Scientist: The target is adenosine 5'-monophosphoramidase HNT1: MAANCIFCKIIKGDIPSMKVFESDKTLAFLDINPLSYGHTLIIPKHHGAKLTDIPEEHLTELLPIASRIAKASGAADYNILQNNGRLAHQEVDHVHFHMIPKPNEKEGLGIQWPQQKVEKERLQKLVEEIKSKM

The starting design is a 67-residue minibinder: NMSKFEEALEKEKDNPEMRLLLLFFKRFGGETNIYKIMREDFGVDPDEFFKEYGFTKEEIEELKKLQ

In silico complex, binder last:
């Protein structure tokens, strides 16, 4: 459906990949520019740019499959990452989950954790706002 | 030529879908039908694209044989 989506072409078989899992709804394959040995992508076959664009039925098996792949890879430490939007470092507009082994301090995903100071009253209001839209 | 592909990858750093197409073609060669995909999905003339990155006519003809 998405003409310029490289991941859709991989799903259809127009572009080859090193597949490790496939179901009716899900494809998993090795990242060709890995951050670490074993870096794997797990994607819904249903095309959508952001997680919120994907119908829930196409999301339900993604994390279980990612967990199985992490176990099969033998990674003791790893990240599961899914980015939505350019500011969050998404470069391909098709939902994809990364399983990224962290075998040592140098390889794998580098994370910064810059904490923000937020007043308690703002947090309480945010809780109510989120709950009201669930 | 590997240096020409690396130059193309650097110059296409702001075009992630094209960059990814080039990476798959570098990795899998003729298994990635880059000419068809460039023309049909990106609206790009592959001959002009590769000439822009310094591929010779002979090198372009060799790429076509991989298709």
């Amino acid at each position: 459906m998405a003409a310029n989506c490289i991941f859709c072409k991989i799903i259809k078989g127009d572009i080859p990949s090193m597949k490790v899992f496939e179901s009716d709804k899900t494809l998993a394959f090795l990242d060709i520019n890995p951050l670490s040995y074993g870096h794997t992508l797990i994607i819904p076959k249903h095309h959508g740019a952001k997680l919120t664009d994907i119908p829930e039925e196409h999301l339900t098996e993604l994390l279980p499959i990612a967990s199985r792949i992490a176990k099969a890879s033998g990674a003791a430490d790893y990240n599961i990452l899914q980015n939505n939007g350019r500011l969050a470092h998404q470069e391909v507009d098709h939902v994809h989950f990364h399983m990224i082994p962290k075998p040592n301090e140098k390889e794998g995903l580098g994370i910064q954790w810059p904490q923000q100071k937020v007043e308690k009253e703002r947090l309480q209001k945010l809780v109510e706002e989120i709950k009201s839209k669930m | 030529n590997m240096s020409k592909f690396e130059e193309a990858l650097e110059k296409e750093k702001d075009n992630p879908e094209m960059r990814l197409l080039l990476l798959f073609f570098k990795r899998f060669g003729g298994e990635t039908n880059i000419y068809k995909i460039m023309r049909e999905d990106f609206g790009v003339d592959p001959d002009e694209f590769f000439k822009e990155y310094g591929f010779t006519k002979e090198e372009i003809e060799e790429l076509k044989k991989l298709q």

Where does it sit?

Colleague: Its second and third helices and the loop between them cover a largely hydrophobic target patch that includes Ile6, Phe7, Ile10, Ile15, Pro16 and Ile32, with Lys9 alongside. All structures and binding effects here are computed predictions, not laboratory measurements. Each step is compared with the baseline, the best design so far.

Scientist: What does the replacement Thr32Met do in the binder's loop?

Colleague: It is predicted to bind far worse. Threonine only grazes target Ile15 and Pro16, and with methionine the binder has no reliable placement. The longer side chain may not fit there.

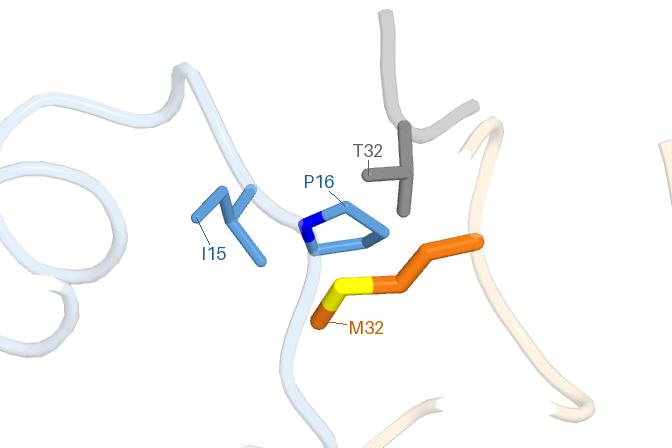
Thr32Met near target Ile15 and Pro16, with the old side chain gray, the new one orange and target residues blue. Each close-up shows one of several predicted models, with close polar atoms joined by dashes; the discussion ignores those that don't recur across predictions.

Scientist: And Asp41Trp, in helix 3?

Colleague: This too is predicted to bind far worse. Aspartate rests against target Ala3 and forms a salt bridge with target Lys9. Tryptophan removes the charge and adds bulk, either of which could explain why no dependable complex emerges.

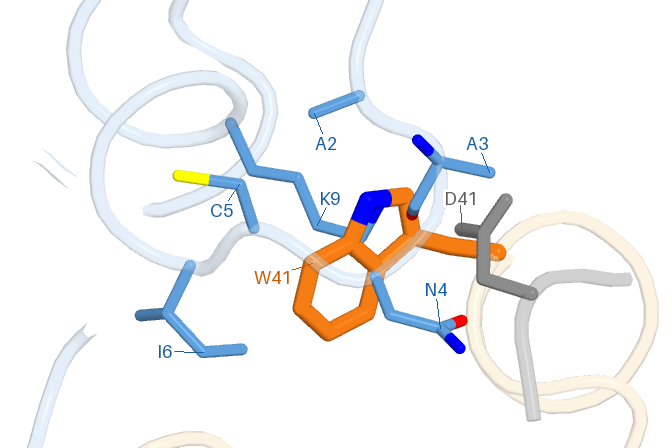
Asp41Trp laid onto the baseline's pose, near target Ala3, Asn4, Ile6 and Lys9.

Scientist: What about Phe24Tyr, in helix 2?

Colleague: It is predicted to bind far better and becomes the baseline. Both rings lie against target Ile6, Ile10, Ile15 and Ile32. Tyrosine keeps the aromatic surface that suits these isoleucines and adds a hydroxyl, but the unchanged contacts do not explain the gain.

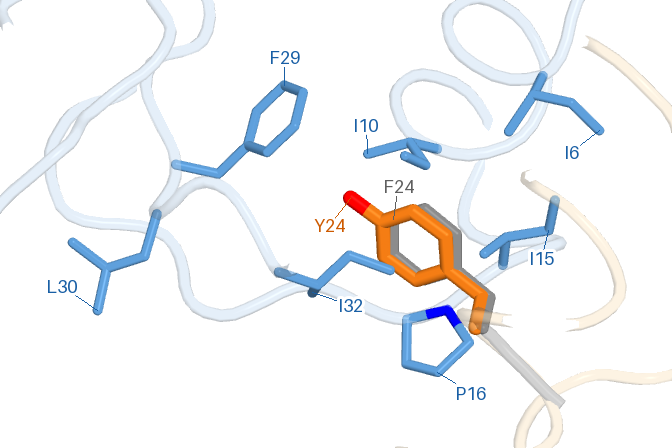
Phe24Tyr among target Ile6, Ile10, Ile15 and Ile32.

Scientist: How does Glu17Leu/Glu31Leu fare?

Colleague: The pair is predicted to bind far worse. Binder Glu17 touches target Asn4 and Ile6 and hydrogen-bonds to the latter's backbone, while binder Glu31 leans on target Pro16. The variant cannot be placed with confidence. Leucine's side chain cannot make that hydrogen bond, though either replacement could be responsible.

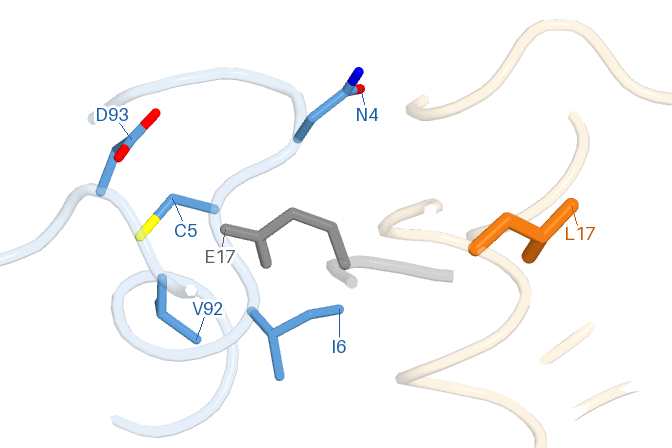
Glu17Leu laid onto the baseline's pose, near target Asn4, Cys5 and Ile6.

Scientist: And Glu17Arg alone?

Colleague: It is predicted to bind worse. Arginine touches target Asn4 and hydrogen-bonds to its backbone, but gives up both the bond and the packing with target Ile6. Binder Asp41 also loses target Ala3. The link to Ile6 seems to be worth more than its substitute.

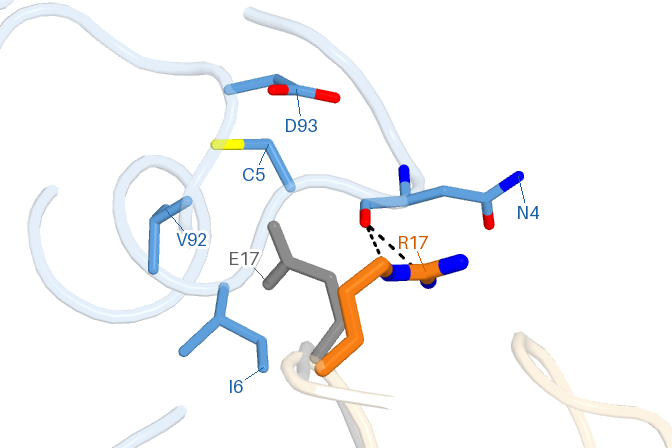
Glu17Arg near target Asn4, Ile6, Val92 and Asp93.

Scientist: What happens with Ile37Lys/Asp41Gln in helix 3?

Colleague: Predicted binding is far worse. Binder Ile37 lies against target Lys9 and Ile15, and binder Asp41 pairs with that same lysine. The variant has no trustworthy pose. Adding a positive charge near Lys9 while removing its negative partner is a plausible cause, but the two effects are not separated.

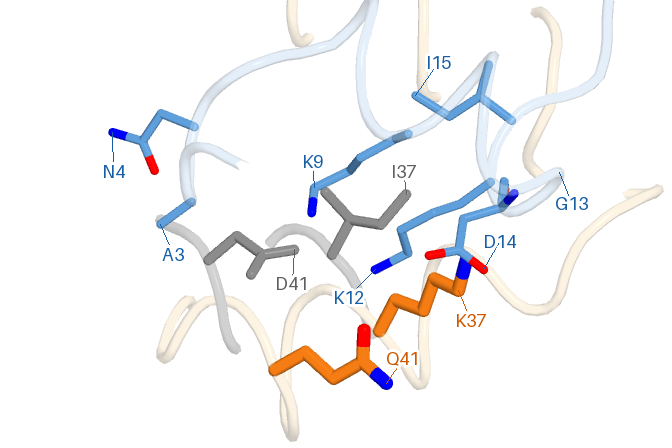
Ile37Lys/Asp41Gln laid onto the baseline's pose, near target Ala3, Lys9 and Ile15.

Scientist: What does Leu23Gln do in helix 2?

Colleague: It is predicted to bind about the same, so the baseline stays. Leucine only brushes target Ile32 and Asn33, whereas glutamine hydrogen-bonds to that asparagine. Binder Phe42 gains target Asn4, and binder Phe28 loses target Ser17. A hydrogen bond at the rim may merely replace one with water.

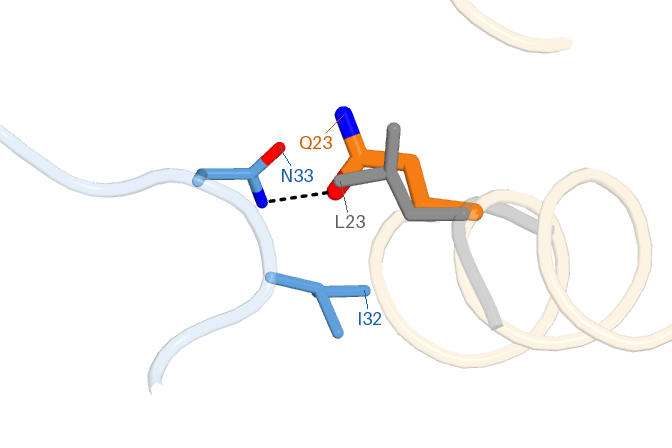
Leu23Gln beside target Ile32 and Asn33.

Scientist: And Leu21Gln/Asn33Glu?

Colleague: That variant is predicted to bind far worse, with no convincing placement. In the baseline, binder Leu21 presses on target Ile6, while binder Asn33 hardly reaches target Asp14. A polar amide against isoleucine could be costly, as could one acid near another.

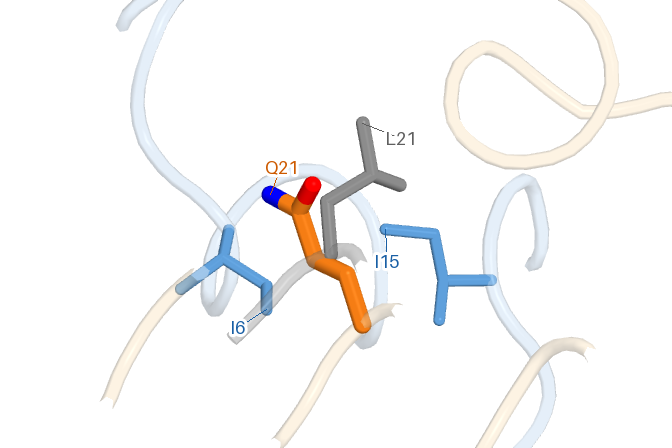
Leu21Gln near target Ile6 and Ile15.

Scientist: How about Arg27Met/Phe28Leu, further along helix 2?

Colleague: Together they are predicted to bind far worse. Binder Phe28 spans target Pro16, Ser17 and Met18, while leucine reaches only the proline. Binder Arg27 skims target Met18 and Ile32, and methionine skims only Ile32. Losing the broad ring looks the likelier cause, although neither replacement is isolated.

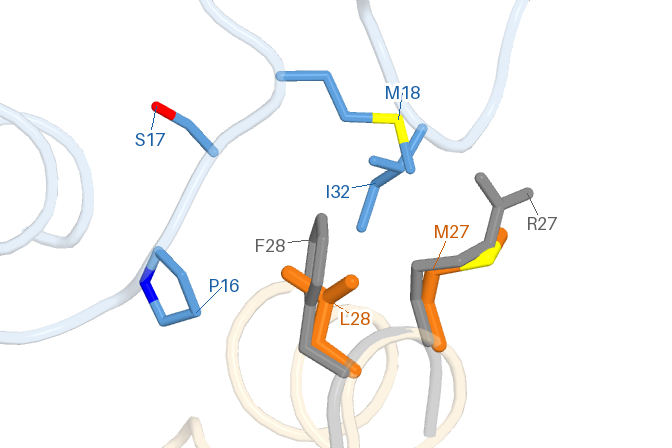
Arg27Met/Phe28Leu with target Pro16, Ser17, Met18 and Ile32.

Scientist: What comes of Tyr24Val/Glu31Lys?

Colleague: It is predicted to bind far worse, and its pose is uncertain. Valine is probably too small to cover target Ile6, Ile10, Ile15 and Ile32 as tyrosine does. Reversing the charge at binder position 31, beside target Pro16, may also contribute.

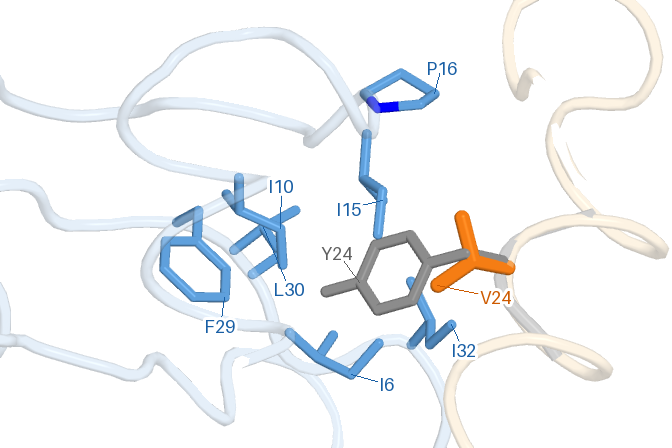
Tyr24Val among target Ile6, Ile10, Ile15 and Ile32.

Scientist: And Leu21Met?

Colleague: This step is predicted to bind far worse. Both side chains contact target Ile6, although binder Thr32 loses target Ile15. That hardly explains so large a drop. Perhaps branched leucine holds the local packing better than flexible methionine.

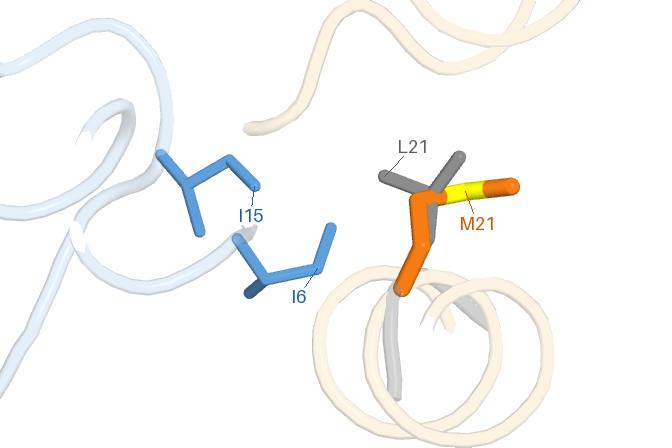
Leu21Met near target Ile6 and Ile15.

Scientist: What about its neighbour, with Leu20Lys?

Colleague: It is predicted to bind worse. Leucine covers target Ile6 and Phe7, while lysine keeps only Ile6. Binder Glu17 gains a hydrogen bond to the backbone of target Asp93, and binder Phe28 loses target Ser17. A charged tip probably suits this oily surface poorly.

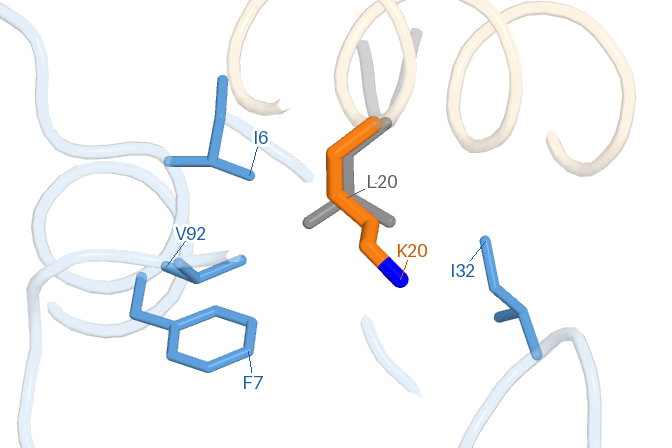
Leu20Lys near target Ile6, Phe7, Ile32 and Val92.

Scientist: How does Leu23Ser/Glu31Trp compare?

Colleague: The prediction is for worse binding. Serine, like leucine, scarcely meets target Ile32 and Asn33. Tryptophan gives up glutamate's contact with target Pro16 and finds no lasting partner. Binder Thr32 loses target Ile15, although binder Phe28 gains target Ile32 and binder Asn33 hydrogen-bonds to the backbone of target Asp14. The loop may be shifting unfavorably, but serine cannot be cleared.

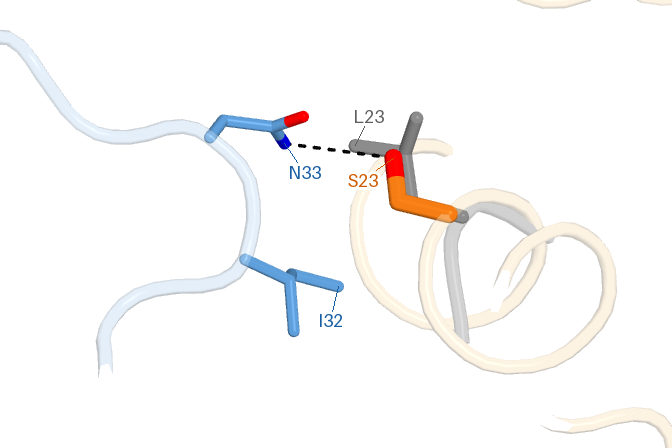
Leu23Ser beside target Ile32 and Asn33.

Scientist: And Leu23Glu?

Colleague: Predicted binding is essentially unchanged, and leucine stays. Glutamate makes the same glancing contact with target Ile32 and Asn33, while binder Phe28 loses target Ser17. This position seems exposed enough to accept a charge.

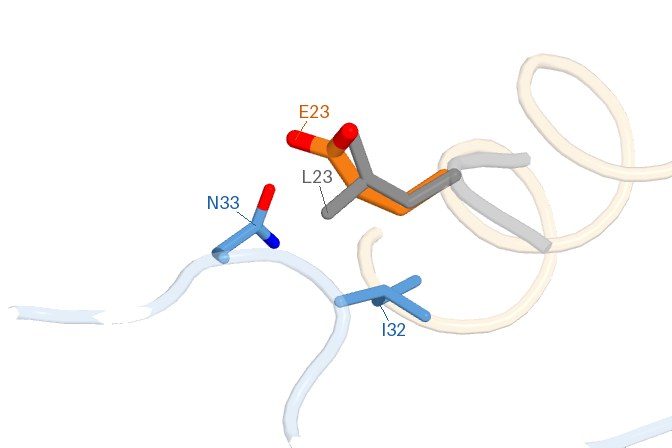
Leu23Glu beside target Ile32 and Asn33.

Scientist: What does Glu17Leu/Phe42Thr do?

Colleague: It is predicted to bind far worse, with no reliable complex. Both original residues engage target Ile6, glutamate with its hydrogen bond to the backbone and phenylalanine with its ring. Both pairs containing Glu17Leu fare badly, which casts suspicion on it, but shrinking binder Phe42 could also matter.

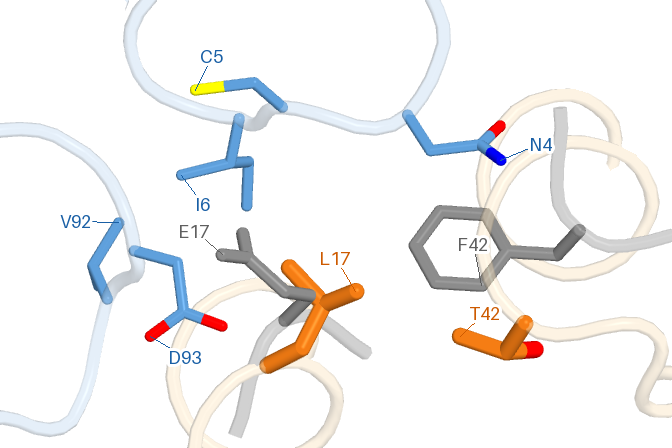
Glu17Leu/Phe42Thr near target Asn4, Cys5 and Ile6.

Scientist: And Glu17Asn/Thr32Val?

Colleague: This pair is predicted to bind better and becomes the baseline. Asparagine hydrogen-bonds to the backbones of both target Asn4 and Ile6, where glutamate bonds only to Ile6. Valine, threonine's nonpolar counterpart, keeps target Ile15 and adds target Pro16. Binder Leu23 and Arg27 also settle against target Ile32, and binder Asp41 reaches target Asn4. Either replacement, or both, may account for the gain.

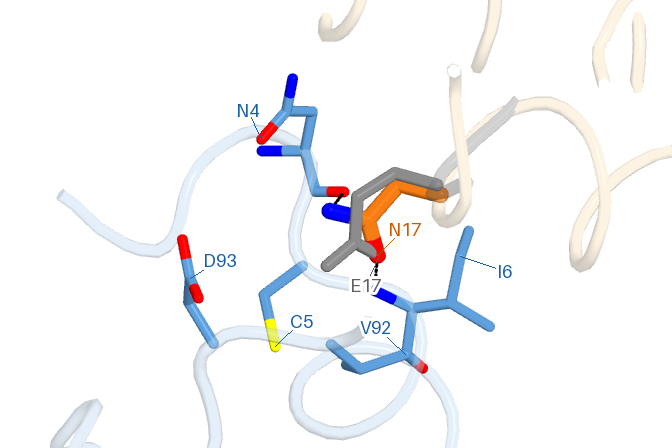
Glu17Asn near target Asn4, Cys5 and Ile6.

Scientist: What about Tyr35Phe, in helix 3?

Colleague: It is predicted to bind about as well, and is not carried forward. Neither ring has a consistent contact with the target, which probably explains why the hydroxyl matters little. Binder Asp41 loses target Asn4 without evident cost.

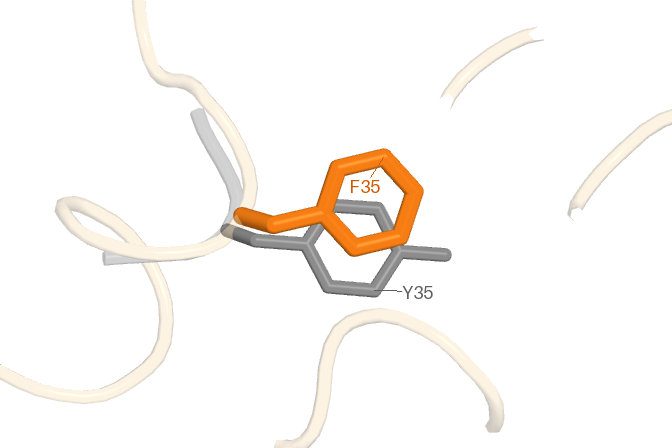
Tyr35Phe, with no target residue close enough to be drawn.

Scientist: Which design is best overall?

Colleague: The one carrying Glu17Asn/Phe24Tyr/Thr32Val, which has a confidently modelled interface and is predicted to bind far better than the start: NMSKFEEALEKEKDNPNMRLLLLYFKRFGGEVNIYKIMREDFGVDPDEFFKEYGFTKEEIEELKKLQ

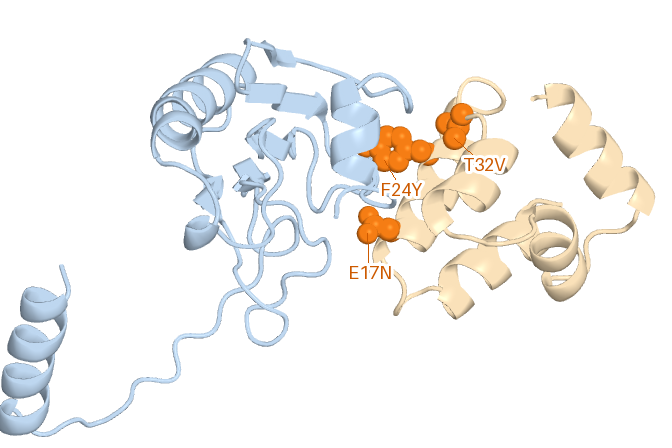
The final complex, with the target pale blue, the binder pale orange and Glu17Asn/Phe24Tyr/Thr32Val as orange spheres.

Scientist: So what does this target want from a binder?

Colleague: The predictions favor a closely fitted hydrophobic face on helix 2. Binder Tyr24 covers target Ile10, Ile15 and Ile32, leucines at 20 and 21 together cover target Ile6 and Phe7, and binder Phe28 spans target Pro16 to Met18. From helix 3, Ile37 meets target Ile15 and Phe42 meets target Ile6.

Around that face, they favor aspartate at 41 opposite target Lys9, and a short amide at 17 that bonds to the target's backbone, paired with a compact valine at 32. Binder Glu31 stays against target Pro16, though its own contribution is never isolated. Positions 23 and 35 tolerate some change.

They disfavor methionine at 21 or 32, arginine at 17, lysine at 20 and tryptophan at 41. Less certainly, since the evidence comes from paired replacements, they also argue against shrinking the interface's aromatic residues, placing leucine at 17, or putting a positive charge beside target Lys9.